The target was a ChsH2 rubredoxin-like zinc ribbon domain-containing protein from the Asgard group of archaea, and the sequence used may represent one domain of it. The site was a set of strands with hydrophobic and small polar side chains, bordered by loops that carried several arginines.

Target sequence: MSLYIDDKLKAVECNNCGHIRFPFREFCNKCQSTDVVPLPLGPKGKLMSYTVSHTRSMIGRLKPPYAYGVARFSTEKGVYVDVLGLVKTESSFDEIKINGEVEVVPDKSLTVFKMIGDVWK

Starting design, a minibinder of 91 residues: GLRELLEEILEAEVESRREARRFLRRIIRKIRRAVKGLKISVEIDGNDIYVTITDKNGYTYKASMHDYDGDGNIYVDALMALALLLKMYMQ

Predicted complex (target, then binder):
Amino acid sequence: MSLYIDDKLKAVECNNCGHIRFPFREFCNKCQSTDVVPLPLGPKGKLMSYTVSHTRSMIGRLKPPYAYGVARFSTEKGVYVDVLGLVKTESSFDEIKINGEVEVVPDKSLTVFKMIGDVWK
Amino acid sequence: GLRELLEEILEAEVESRREARRFLRRIIRKIRRAVKGLKISVEIDGNDIYVTITDKNGYTYKASMHDYDGDGNIYVDALMALALLLKMYMQ
């Protein structure tokens, strides 16, 4: 089962009770309905929290140092979905900013986010 | 305080699943004692992790994680999720 759909995160939305959860499963864990659909999240989200790990055993096989964080994705109904994932940067962890913008990077095994540069605004 | 507990999670070096599970249970108890009215839920379902922190006013911080290719320790992943949510709460 892929974590991604159309280069976005693949969440589940329940047609019976409206519950939204990442990742996608073929049933709603809240009401047990199988009347569910994929809900794409992204490709852009907001970084809510992060840490840089310098230890080998923090996340499975990841080699330190690596950054991991929580990215927030908004839905059309005003509901947030927060997803944990690896935070990639172009050159340095100094690029990582709380409340900064991230973009989903499809990966075979992991949820991955790339910090994107400051926008004007 | 809570910041010291956060640092305890982030600096922990646990090697076995059993050790990590015990640490997760212990740290949750410590956090609950440190902050009156804080509700913490950690749900592990296969390789899916769901962490929720609810403050005394009912505001909820939650996140999910999937460790699809993790040959590692799911309880370490849960500790990471908890730590990151705790950082969000402390802001």

All structures here were computed, and every effect on binding was a prediction drawn from them, not a measurement.

At the start, binder Ser64 made backbone-to-backbone hydrogen bonds with target Asp82 and Leu84. The binder's third helix lay across the target's strands, while binder Glu43 and Asp48 paired with target Arg21 and Arg25. Each step was made on the working design, the best so far, and compared with it.

The first step changed binder aspartate 48 to methionine. The aspartate, on the second strand, had rested against target Pro23 and formed a salt bridge with target Arg25. Predicted affinity fell, and the mutation was dropped. Methionine touched both target residues but could not pair with the arginine's charge, and binder Val76 lost contact with target Met58. Nonpolar contact was probably a poor substitute for the salt bridge.

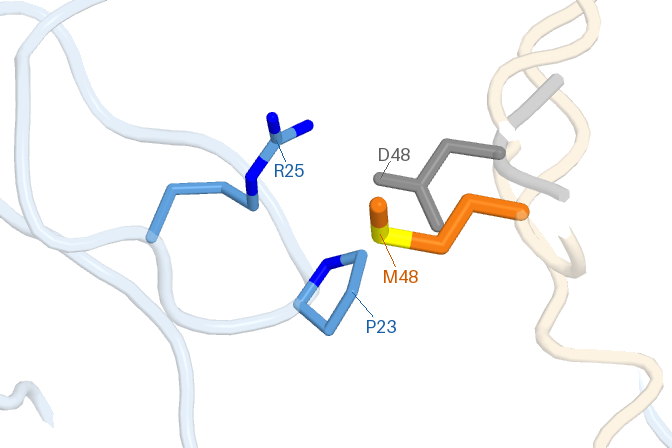
Binder aspartate 48 (gray) to methionine (orange), with target Pro23 and Arg25 in blue. The close-ups each come from a single predicted structure, whose polar contacts are dashed; the discussion ignores those that don't recur across predictions.

Step two combined binder leucine 10 to isoleucine with alanine 63 to phenylalanine. Leu10, in the first helix, had touched target Thr51, and Ala63, on the third strand, had touched target Asp82. The result was a far poorer predicted binder and was set aside. It could not be placed reliably on the target, so its contacts were unknown. A bulky ring beside binder Ser64 may have disturbed the backbone pairing, but neither mutation was tested alone.

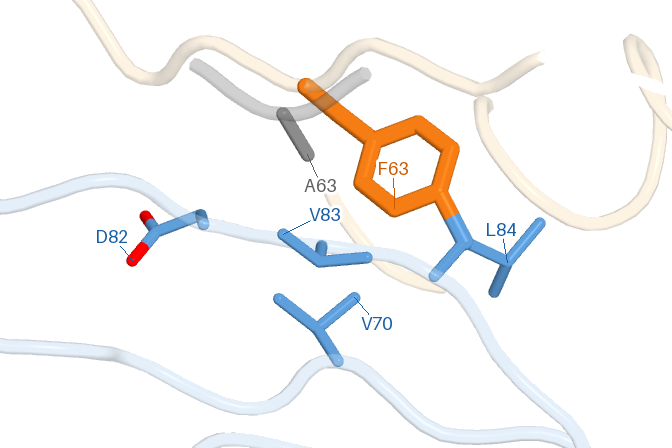
Binder alanine 63 to phenylalanine, with target Val70, Asp82, Val83 and Leu84.

Next came binder leucine 84 to tyrosine, in the third helix. The leucine had nestled among target Ser49, Tyr50, Thr51, Tyr68, Gly69, Val70 and Leu84, with its backbone hydrogen-bonded to that serine. The predicted effect was strongly negative, and leucine stayed. No dependable model of the complex emerged. The larger, hydroxyl-bearing ring probably did not fit a space that closely surrounded the leucine.

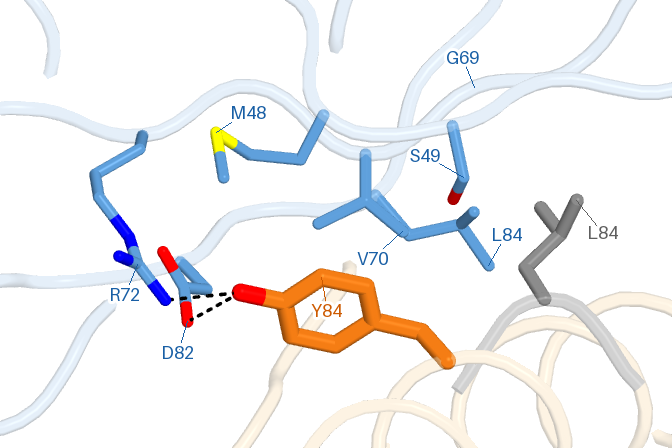
Binder leucine 84 to tyrosine, with target residues including Ser49, Gly69, Val70 and Leu84.

Step four changed binder lysine 87 to threonine, a turn further along the same helix. The lysine had donated a hydrogen bond to the backbone of target Tyr50. This variant came out far behind in the prediction and was discarded. Its position on the target was uncertain. Threonine was likely too short to reach that backbone, and its branching near the main chain may also have suited the helix poorly.

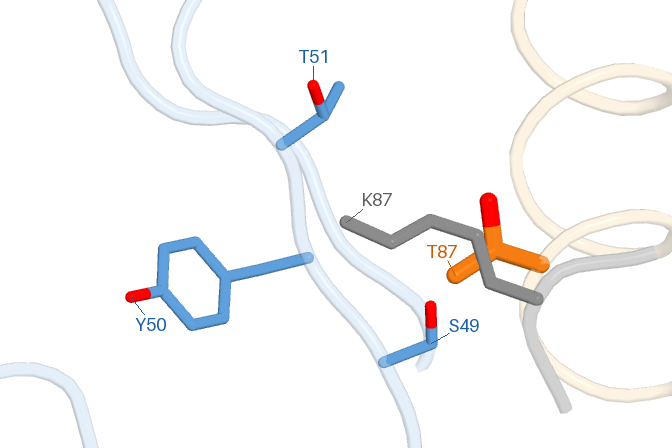
Binder lysine 87 to threonine, with target Ser49, Tyr50 and Thr51.

In step five, the mutation was binder aspartate 69 to glutamate, at a loop position that had only grazed target Arg61. Predicted affinity was essentially unchanged, so the working design kept aspartate. The longer glutamate formed a salt bridge with that arginine, while binder Met65 lost contact with target Ile59. The two changes may have offset each other, or a salt bridge between loops may simply have been worth little.

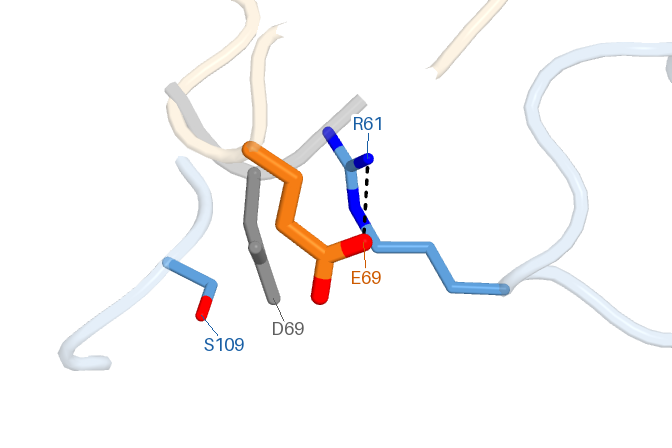
Binder aspartate 69 to glutamate, with target Arg61 and Ser109.

Step six paired binder lysine 62 to arginine with lysine 87 to threonine. Lys62, on the third strand, had been in marginal contact with target Asp82, and Lys87 had bonded to the backbone of target Tyr50. The pair was far inferior by the score and was not kept. No trustworthy binding arrangement was found. The threonine had caused a large setback alone, so it could account for this one, and the arginine did not rescue it.

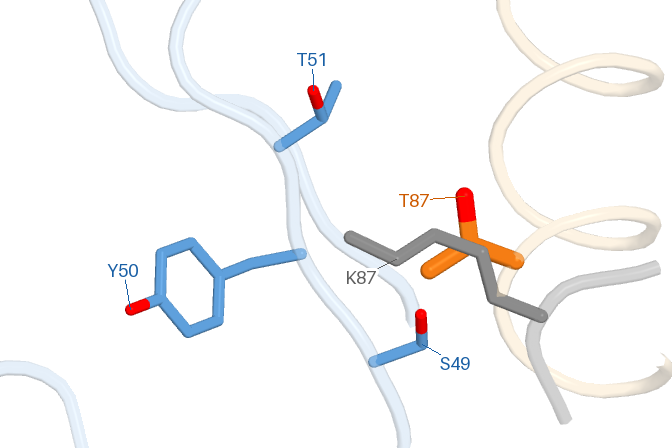
Binder lysine 87 to threonine, shown beside target Ser49, Tyr50 and Thr51.

Step seven changed binder glutamate 43 to leucine and aspartate 48 to leucine. From the first and second strands, these acids had formed salt bridges with target Arg21 and Arg25, respectively. The predicted effect was negative, and both acids stayed. Binder Leu43 found no lasting partner, while Leu48 lay against target Pro23 and Arg25. Elsewhere, binder His66 gained contact with target Pro23 and binder Asp77 bonded to target Tyr68, but binder Ala63 and Met65 parted from target Asp82 and Ile59. As in the first step, lost charge pairing was the likely cost.

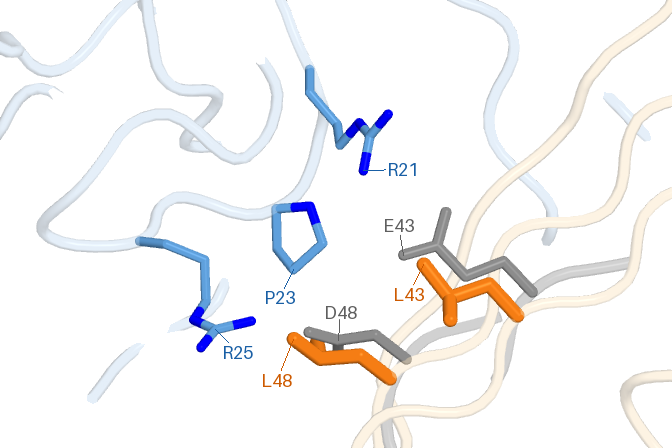
Binder aspartate 48 to leucine and glutamate 43 to leucine, with target Arg21, Pro23 and Arg25.

Both mutations in step eight lay in the binder's third helix: valine 76 to isoleucine and lysine 87 to isoleucine. The valine had touched target Met58, and the lysine had bonded to the backbone of target Tyr50. Predicted affinity fell sharply, and neither was retained. The complex was too uncertain for contacts to be read. Like threonine, isoleucine branches near the main chain and could not have reproduced the lysine's long-reaching bond, which made position 87 the likelier cause, although position 76 may have contributed.

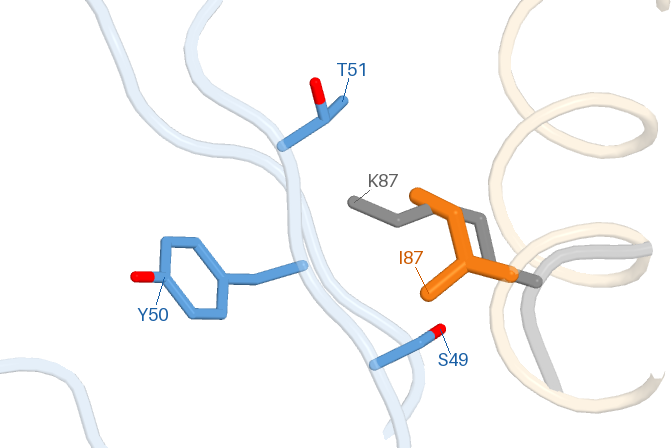
Binder lysine 87 to isoleucine, with target Ser49, Tyr50 and Thr51.

Step nine changed binder methionine 65 to valine, on the third strand. The methionine had reached target Ile59, Tyr68 and Leu84. This variant was a better predicted binder and became the working design. Valine itself touched only target Leu84, but binder Tyr50 and Ser64 gained hydrogen bonds to the backbones of target Phe22 and Asp82, respectively. Binder Asp69 also settled against target Arg61, while binder Ala63 lost contact with target Asp82. Valine's preference for strands may have steadied this segment and helped its neighbours fit.

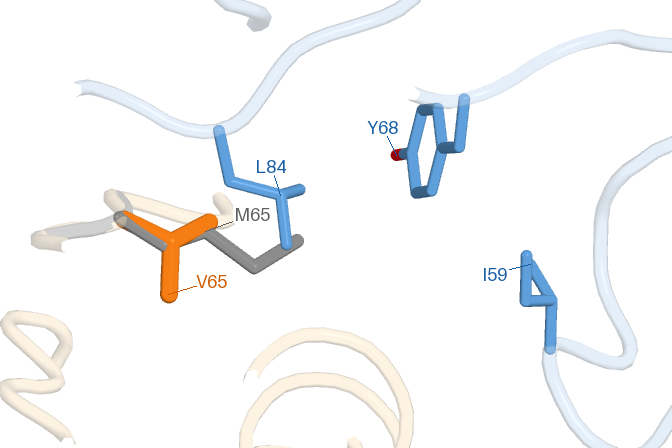
Binder methionine 65 to valine, with target Ile59, Tyr68 and Leu84.

Step ten combined binder aspartate 48 to serine with aspartate 69 to glycine. Asp48 had touched target Pro23 and paired with target Arg25, and Asp69 by then had a salt bridge to target Arg61. The variant came out behind in the prediction and was dropped. Serine kept the proline contact and hydrogen-bonded to target Arg25, while glycine merely brushed target Ser109. Losing both salt bridges was a plausible cause, perhaps along with a looser loop, but the effects could not be separated.

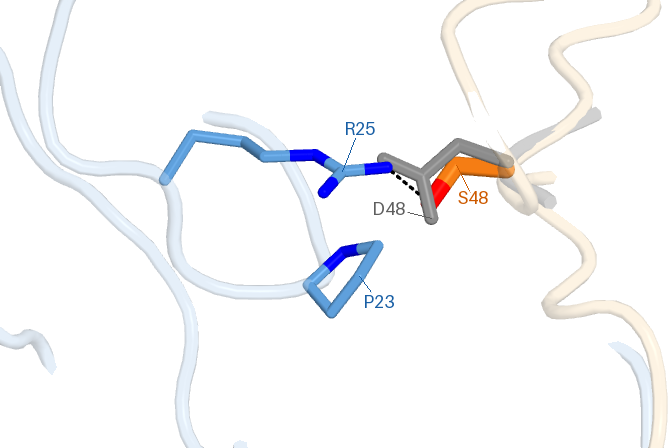
Binder aspartate 48 to serine, with target Pro23 and Arg25.

In step eleven, binder valine 14 to alanine accompanied leucine 84 to threonine. Val14, in a loop, had scarcely reached target Met58, whereas the leucine had filled the patch around target Gly69 and Val70. The result was inferior by the score, leaving the working design unchanged. Alanine lightly touched target Met58 and Ile59. Threonine kept most of the leucine's partners and hydrogen-bonded to target Thr51, but no longer met target Tyr68, which bonded to binder Asp77. Binder Met88 lost contact with target Val70, and binder Ser64 lost its added bond to target Asp82. A smaller, polar residue probably filled the patch less well, though the alanine's share was unknown.

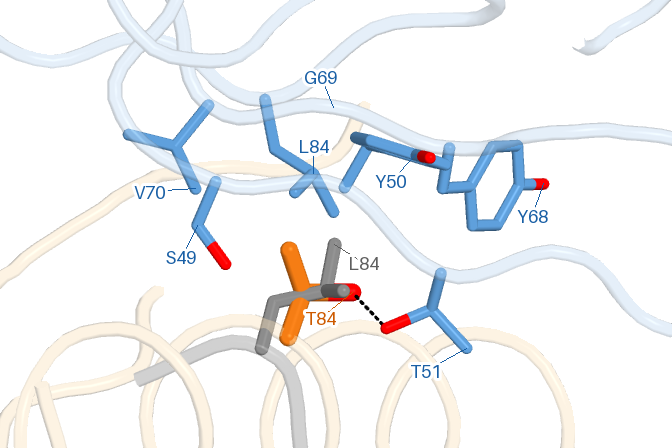
Binder leucine 84 to threonine, with target residues including Ser49, Thr51, Tyr68 and Val70.

Step twelve changed binder isoleucine 27 to methionine, in the second helix, and aspartate 67 to serine, in the loop after the third strand. Neither old residue had held a consistent contact with the target. Predicted affinity rose greatly, and both mutations entered the working design. The new residues made no consistent contact either. Elsewhere, binder Glu13 came to touch target Thr55 and binder Asp45 formed a salt bridge with target Arg25, while binder Ser64 lost its added bond to target Asp82. Contacts at the mutated positions did not explain the gain. A subtle adjustment of the fold was possible, and neither mutation could be credited alone.

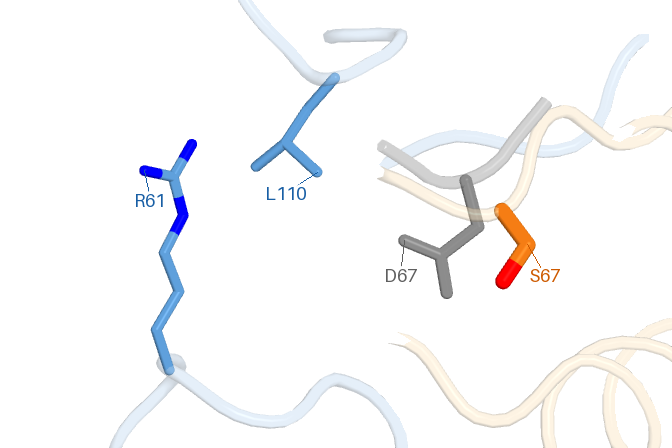
Binder aspartate 67 to serine, with target Arg61 and Leu110.

Step thirteen was binder aspartate 71 to glutamate, at a loop position that had just skimmed target Gly60. The two designs came out about level in the prediction, and aspartate was retained. Glutamate had no regular partner on the target, suggesting that this peripheral position tolerated either acid.

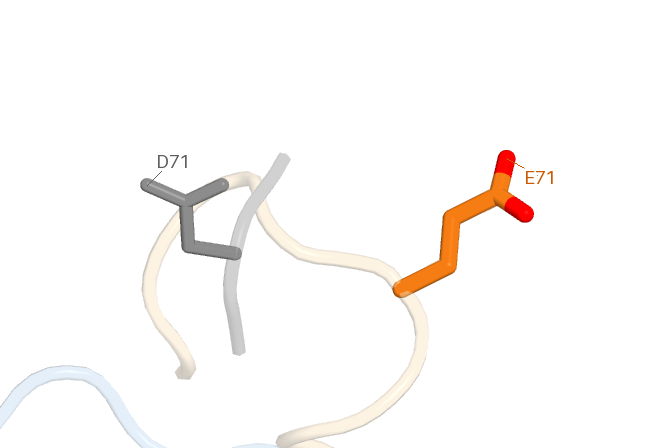
Binder aspartate 71 to glutamate, with the old binder laid onto the new pose and no target residue near enough to draw.

Step fourteen joined binder tyrosine 50 to alanine with valine 65 to isoleucine. The tyrosine, on the second strand, had lain against target Arg21 and bonded to the backbone of target Phe22, and the valine had touched target Leu84. This gave a much poorer predicted binder, which was discarded. Isoleucine preserved the valine's contact, but alanine made no lasting one, and the salt bridge between binder Glu43 and target Arg21 also vanished. The ring may have held that arginine in place, making its removal the likelier cause, although it was not tested separately.

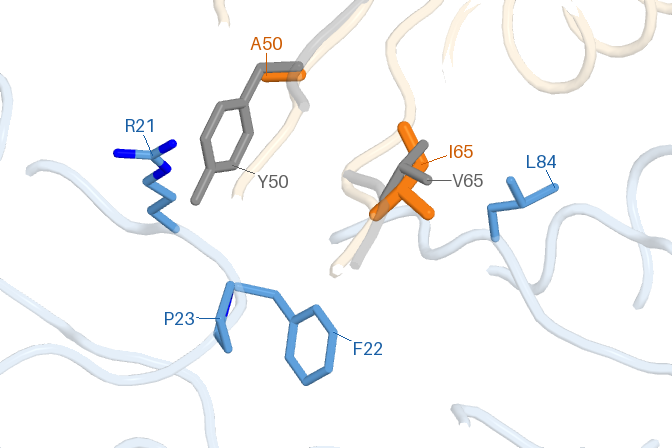
Binder tyrosine 50 to alanine and valine 65 to isoleucine, with target Arg21, Phe22, Pro23 and Leu84.

Step fifteen changed binder glutamine 91 to asparagine at the C terminus, where the glutamine was by then only faintly touching target Met48 and Ile98. The predicted effect was about neutral, and glutamine stayed. Asparagine made no persistent contact. Binder Tyr68 gained a hydrogen bond to target Arg61, while binder Met88 parted from target Val70. The terminal side chain appeared to contribute little.

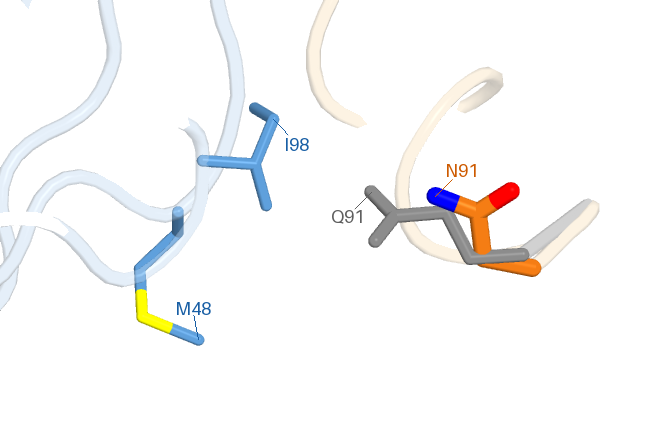
Binder glutamine 91 to asparagine, with target Met48 and Ile98.

Step sixteen combined binder histidine 66 to lysine with leucine 84 to proline. The histidine, on the third strand, had touched target Leu3, and the leucine had sat against target Ser49 through Thr51 and Tyr68 through Val70. Predicted affinity fell, and the pair was dropped. Lysine touched target Leu3 and Pro23, and proline kept most of the leucine's contacts, including the backbone bond to target Ser49. Binder Ala63 gained contact with target Val70, Asp82 and Leu84. However, binder Glu13 left target Thr55, and target Phe22 lost its bond with binder Tyr50 and its contact with binder Ser64. Proline may have strained the helix and shifted the binder, though the lysine could also have played a part.

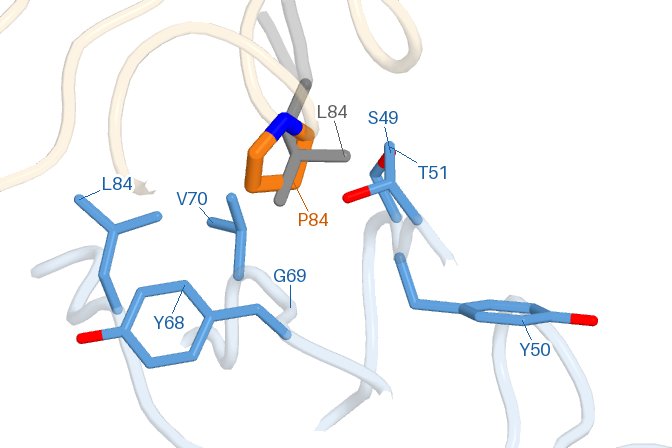
Binder leucine 84 to proline, with target residues including Ser49, Tyr50, Thr51, Tyr68 and Val70.

The best design overall was the one from step twelve, which came out far ahead of the start in the prediction and had a confidently modelled interface. It carried isoleucine 27 to methionine, methionine 65 to valine and aspartate 67 to serine.

Final design: GLRELLEEILEAEVESRREARRFLRRMIRKIRRAVKGLKISVEIDGNDIYVTITDKNGYTYKASVHSYDGDGNIYVDALMALALLLKMYMQ

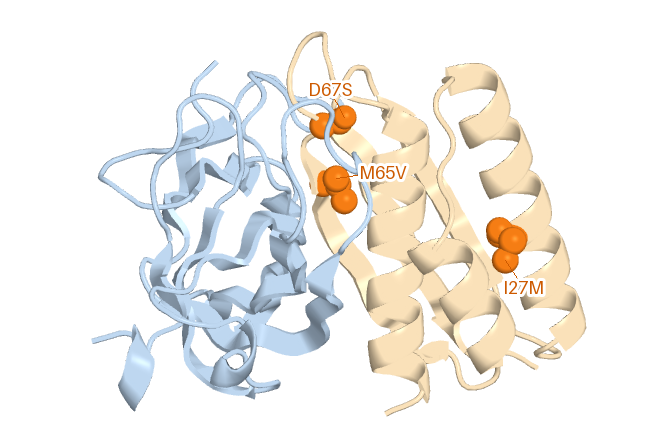
The whole final complex, with the target in pale blue, the binder in pale orange and the side chains that differ from the start as orange spheres.

Against this target, the predictions favored a binder that paired its backbone with target Asp82 and Leu84 through Ser64, with a compact, strand-forming valine beside it at position 65. On the binder's third helix, they favored leucine at 84 to fill the patch around target Gly69 and Val70, and a long hydrogen-bond donor, lysine, at 87 to reach the backbone of target Tyr50. Binder Val76, Met80 and Met88 supplied the surrounding nonpolar contact. Facing target Arg21 and Arg25, the preferred design had acids at binder positions 43, 45 and 48 and tyrosine at 50. Binder Met27 and Ser67 were favored as a pair, despite having no steady hold on the target.

The clearest things to avoid in the binder were tyrosine at 84, threonine at 87 and loss of the negative charge at 48. On the weaker evidence of paired mutations, the predictions also disfavored threonine or proline at 84, isoleucine at 87, a bulky ring at 63, loss of the acids at 43 and 69, and removal of the ring at 50.